Student: The target is a DUF4259 domain-containing protein from Gammaproteobacteria.

Target sequence: MVSPKEILVNIWYGDSTDISIREWVFDYIEQNENVPEEIFEIFDADSTSQEALLMKIVAISDSEFDSQCVQAEVMAAKLLLKVASDYLVGNVKPSDVCAVINNIDCGFLGAPRGLPDKIAYYQKWLGNLYHSCDWCDGGWTQSNAPHLKQDLQEQITVIQTWLEKS

Starting binder: SDELREGNNELMEEFLEFFEPIRDALNDMIDALEDLLEDEDSGLSEEEEALATAAWFAVRKLKHVAKAVHGGVMDTLHEIEEIIDALD

Folding the sequences together gives this model.
């Protein structure tokens, strides 16, 4: 079952949620005997209200979790690896991958942990992929933006190594 | 429709020419700031490092805005092209 933290990361950094929030709510209710009131409110909430309710649920067990914490950074990198894999097999467009890359880069410019006196904490793999997405638009295809496949293949190994050390 | 297509193609070319040097300038500034901040031999004072870091954040934020503007322009021009194709 997808966790509330994973749903939040998809809201913050994904291009869209592929997860039916209503189906997730049903599964949550079935699997738990004590269901927070916020879960029932998610069922009909708009996207802004869903995020706020999910944050309240997560705060019960982890009050320090937010879009800019280390765990969110790790989960965002895992989300990117999944979307990159989908791109490499032809399931998503260049603009889909680049939207995720741009969202992650934009979020980290919000200075998770007060991004640094030096930029040593900014991940070079993120900067490299952000650059690879320069001037991406809905007209990009694998044929007219062949550099993206090569760049993703190069940085996927870097990301995986980074995740193993984190 | 021929005039509309020619006009839309001209706008697309003009915007591409407009955006290319902006991308190059933004990337050059980011690269220069990263080189300055990552080079242990730069000899920056603590105050100079803080200013360079703030500049790096500012240029990166500007690049995010520029990429959003570019995407909006190009996506709109593609929509216009699709409409023109439907009219033909």

Tutor: All structures and binding outcomes here come from computed predictions, not measurements.

Student: What does Ala66→Pro do to the starting binder?

Tutor: Predicted affinity probably falls, so the start remains the best design so far. Ala66, in the binder's second helix, rests against target Trp135, which proline only grazes. Binder Trp56 also loses contact with target Leu109. Proline lacks a backbone NH and may distort the helix.

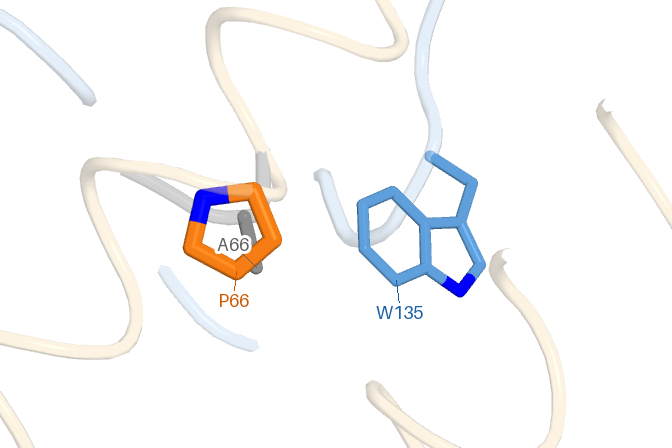
Ala66→Pro beside target Trp135, with the old side chain gray, the new one orange and the target residue blue. These views use one predicted model apiece and draw its polar contacts as dashes; only those that persist from model to model count as bonds in the text.

Student: And Glu20→Tyr, in the first helix?

Tutor: The modelled interaction gets weaker. Glutamate brushes target Trp135, while tyrosine finds no lasting partner. So small a contact does little to explain the loss.

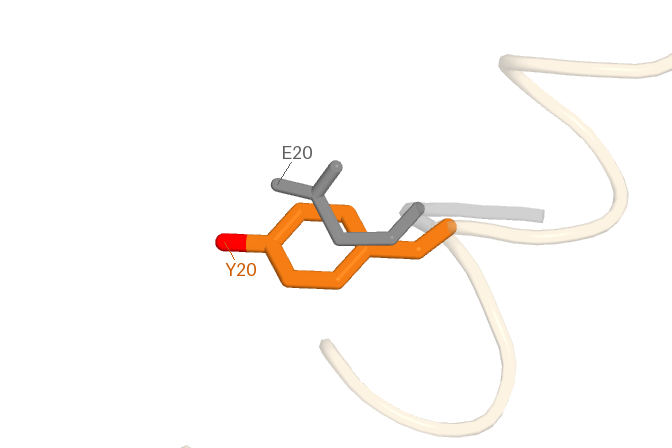
Glu20→Tyr, with the old binder overlaid on the new pose and no target residue near enough to draw.

Student: What about Glu20→Pro?

Tutor: Predicted affinity is lower. The faint contact with target Trp135 stays, but binder His78 loses its hydrogen bond to target Asp137. A helix disturbed by proline could shift such distant contacts.

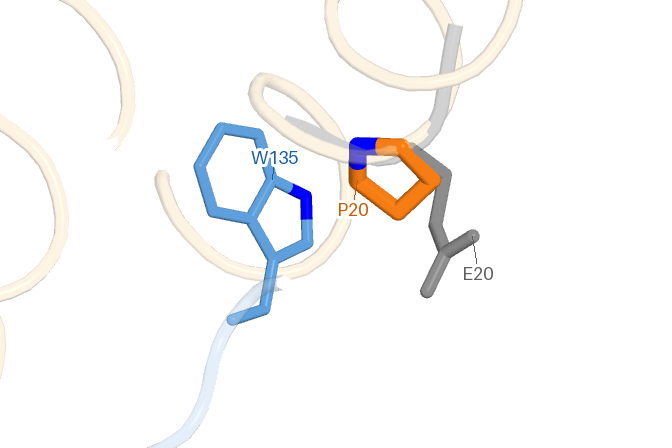
Glu20→Pro near target Trp135.

Student: How does His64→Leu fare?

Tutor: Predicted affinity falls sharply. From the second helix, histidine hydrogen-bonds to the target's Asp105, Tyr130 and Cys106 backbone, and touches Leu109. With leucine, the binder cannot be placed reliably, plausibly because that side chain makes no hydrogen bonds.

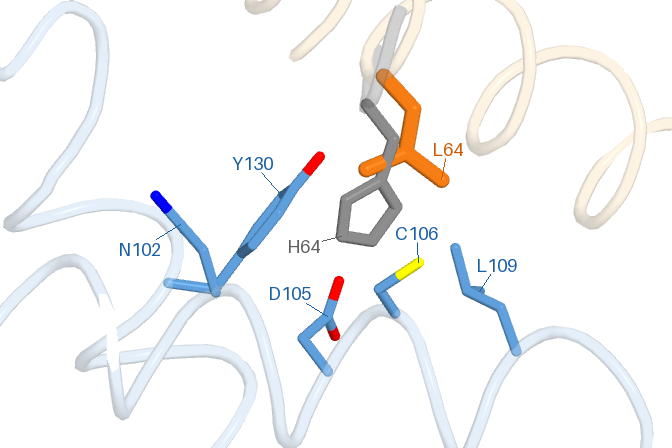
His64→Leu among target Asn102, Asp105, Cys106, Leu109 and Tyr130.

Student: Suppose a candidate combines Lys63→Trp, His70→Val and His78→Lys?

Tutor: It is expected to be a much weaker binder. Originally, Lys63 forms a salt bridge with target Asp134, His70 leans on target Trp135, and His78 hydrogen-bonds to target Asp137. The new binding arrangement is uncertain, and no single replacement can be blamed.

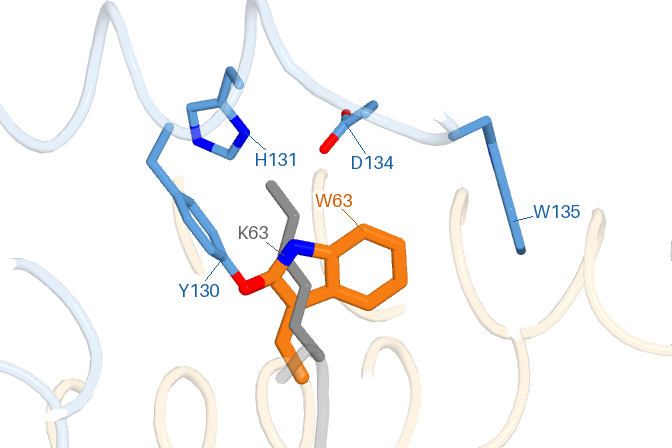
Lys63→Trp with target Tyr130, His131, Asp134 and Trp135.

Student: What happens with Arg60→Lys?

Tutor: Predicted affinity rises, making this the best design so far. At this second-helix position, both residues form a salt bridge with the target's Asp105, lie against its Leu109 and hydrogen-bond to its Tyr122. The contacts do not explain the gain.

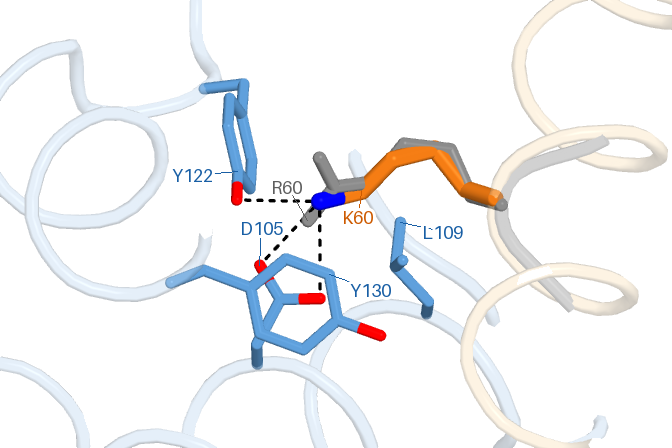
Arg60→Lys with target Asp105, Leu109, Tyr122 and Tyr130.

Student: Keeping Lys60, what do Leu37→Lys, Glu38→Lys and Thr53→Val do?

Tutor: Together they are computed to be unfavorable. Leu37's hydrophobic contact with target Ile119 disappears, as do Glu38's salt bridge to target Lys124 and Thr53's glancing contact with target Asp117. Positive charges near Lys124 may be repelled, though the effects cannot be separated.

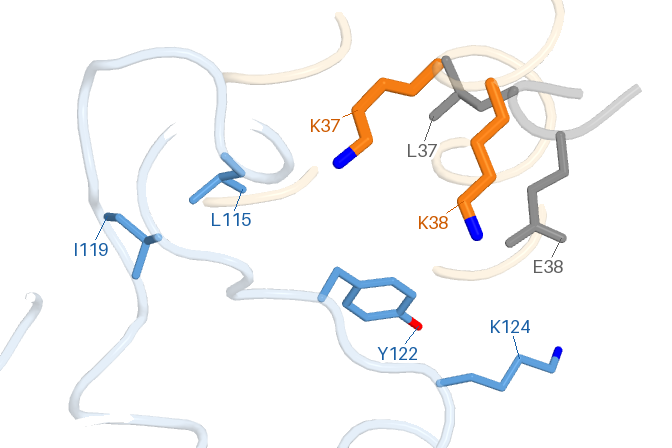
Leu37→Lys and Glu38→Lys near target Ile119 and Lys124.

Student: And Leu37→Phe with Phe57→Gln and Ala66→Val?

Tutor: This candidate's predicted affinity is lower. Phe37 still meets target Ile119, and Val66 still meets target Trp135. However, Phe57 covers target Leu109 and Leu115, whereas glutamine only skims Leu109. A polar group may suit those leucines poorly, but the other replacements could contribute.

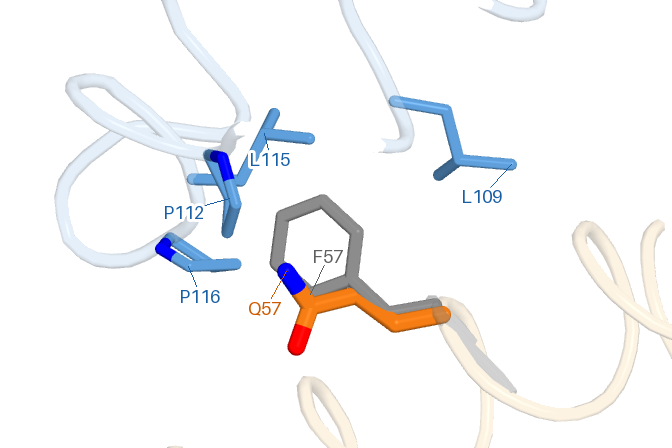
Phe57→Gln facing target Leu109, Pro112, Leu115 and Pro116.

Student: What comes of Arg23→Phe, Phe57→Ile and Lys61→Leu?

Tutor: The modelled interaction gets stronger, and all three join Lys60 in the best design so far. Phe23 keeps arginine's contact with target Trp135 but not with Asp134. Ile57 only brushes target Leu109 and Gly110, while Leu61 settles against Leu109, which lysine scarcely reaches.

Target Trp135 also gains binder Leu16 and Glu20 as neighbors, losing Ala66, Lys67 and a hydrogen bond to Phe19's backbone. Better hydrophobic coverage may be the reason, but the credit belongs to the set.

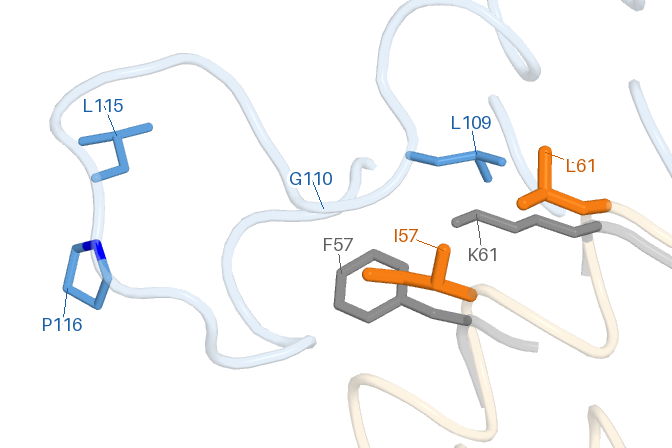
Phe57→Ile and Lys61→Leu near target Leu109, Gly110 and Leu115.

Student: From there, what about Asn27→Thr, Trp56→Met and Lys63→Phe?

Tutor: Predicted affinity falls steeply. Threonine loses asparagine's hydrogen bond to target Asp134, and Phe63 stays against target Tyr130 but cannot form the salt bridge to Asp134. Methionine gives up most of tryptophan's contact with target Ile119 and Tyr122. Hydrogen bonds from binder His64 to target Tyr130 and from binder Lys67 to target Asn102 also vanish.

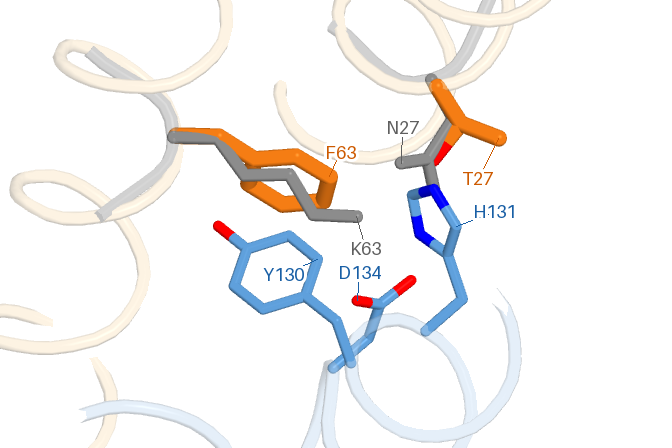
Lys63→Phe and Asn27→Thr around target Tyr130, His131 and Asp134.

Student: What does Lys60→Arg do in the best design so far?

Tutor: Predicted affinity is higher, so arginine is carried forward. It keeps the salt bridge to target Asp105 and trades a hydrogen bond to target Tyr122 for bonds to the target backbone at Phe108 and Leu109. Binder Glu38 and Thr53 gain contacts with target Ile119 and Asp117, respectively, although binder Trp56 leaves Leu109. The earlier comparison favors lysine, so the changed neighbors may be what lets arginine's branched tip reach that backbone.

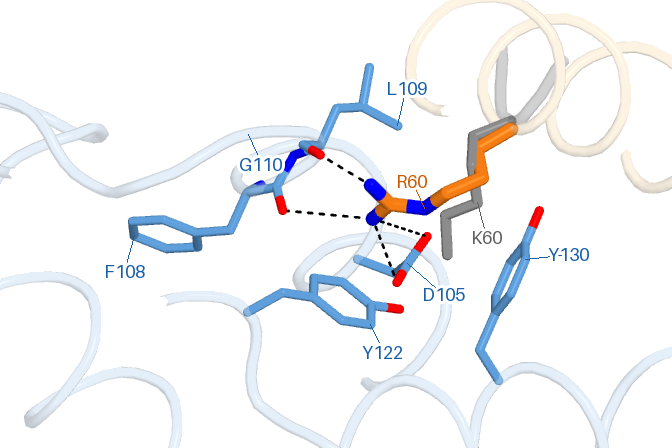
Lys60→Arg with target Asp105, Phe108, Leu109 and Tyr122.

Student: How about His64→Tyr?

Tutor: The modelled interaction gets much weaker. Tyrosine still touches target Asn102 and Cys106, and its backbone still bonds to target Tyr130, but histidine's side-chain hydrogen bonds are gone. So are the new contacts of binder Glu38 and Thr53. Alongside the leucine result, this suggests the site needs histidine's compact, polar ring.

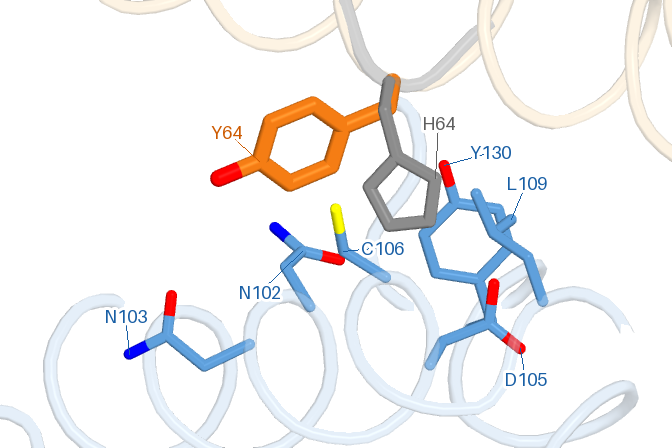
His64→Tyr among target Asn102, Asp105, Cys106 and Tyr130.

Student: And Asp75→Asn?

Tutor: Predicted affinity is about the same, and aspartate stays. Both residues hydrogen-bond from the second helix to the backbone of target Gly138. Asparagine removes a negative charge near target Asp137, so that repulsion apparently costs little.

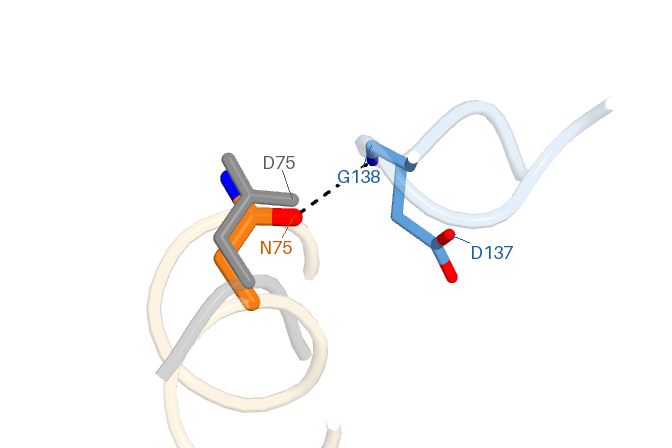
Asp75→Asn beside target Asp137 and Gly138.

Student: What follows from Thr53→Lys, His70→Tyr and His78→Tyr?

Tutor: The combination is computed to be strongly unfavorable. Yet Lys53 adds hydrogen bonds to the target backbone at Pro116 and Asp117, Tyr70 retains contact with target Trp135, and Tyr78 keeps the bond to target Asp137. Elsewhere, binder Leu16 leaves Trp135, binder Ile57 leaves target Leu109, and binder Arg60 swaps its bond to target Phe108 for one to Tyr122. These shifts may matter, but do not clearly explain so large a loss.

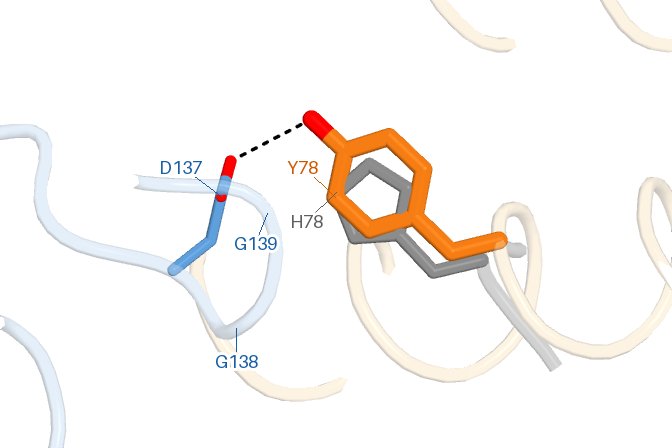
His78→Tyr with target Asp137, Gly138 and Gly139.

Student: How does Phe23→Tyr compare?

Tutor: The modelled interaction is essentially unchanged, so phenylalanine remains. Either ring sits against target Trp135, and tyrosine adds a hydrogen bond to the backbone of target Asp134. That bond may merely repay the cost of taking the hydroxyl out of water.

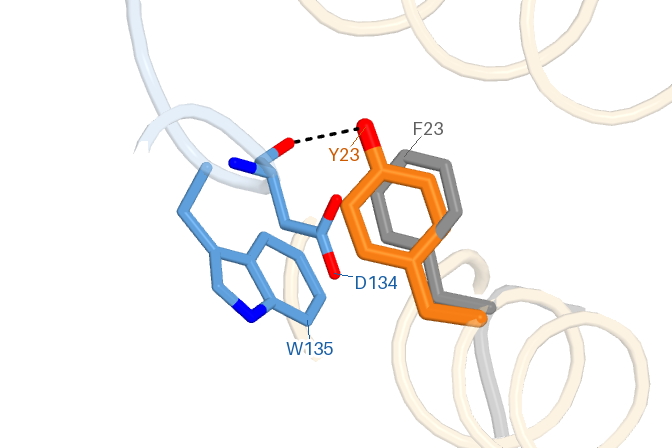
Phe23→Tyr beside target Asp134 and Trp135.

Student: And Glu20→Phe?

Tutor: Predicted affinity holds roughly level, and glutamate is kept. Both lie against target Trp135, so an aromatic ring offers no evident advantage here.

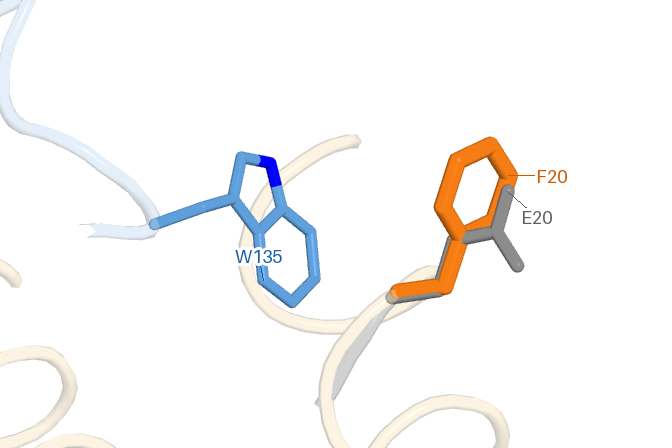
Glu20→Phe next to target Trp135.

Student: Which design is best overall?

Tutor: The one carrying Arg23→Phe, Phe57→Ile and Lys61→Leu, with Arg60 as at the start. It is expected to be a much stronger binder than the starting design.

Its sequence: SDELREGNNELMEEFLEFFEPIFDALNDMIDALEDLLEDEDSGLSEEEEALATAAWIAVRLLKHVAKAVHGGVMDTLHEIEEIIDALD

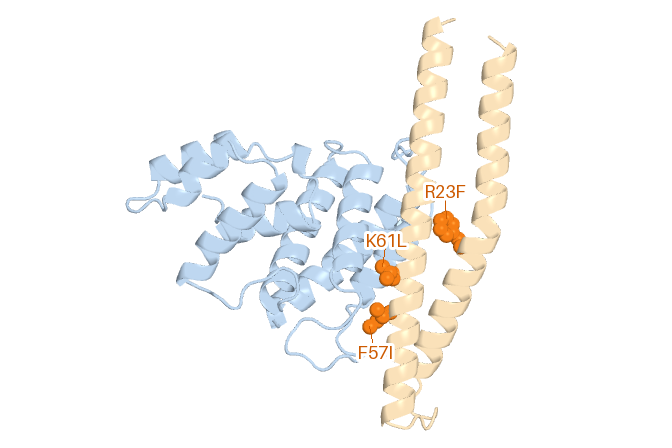
The final complex, with the target pale blue, the binder pale orange and side chains differing from the start as orange spheres.

Student: What does this target want from a binder?

Tutor: The predictions favor a polar center flanked by hydrophobic contacts. Binder His64 is the clearest requirement, bonding to target Asp105, Cys106 and Tyr130. Around it, binder position 60 offers a positive charge to Asp105, preferably arginine in the final setting, while binder Asn27, Lys63 and Lys67 engage target Asp134.

On one flank, binder Leu16, Phe19, Phe23 and His70 surround target Trp135. On the other, binder Ile57 and Leu61 cover target Leu109, binder Leu37 and Trp56 meet target Ile119, and binder Glu38 pairs with target Lys124. Much of this support comes from combined replacements, so individual contributions are uncertain.

In the binder, the predictions tolerate Tyr23, Phe20 or Asn75. They disfavor proline at the helical positions tried, leucine or tyrosine at 64, and combinations that strip away salt bridges or put polar groups against the target's hydrophobic patches.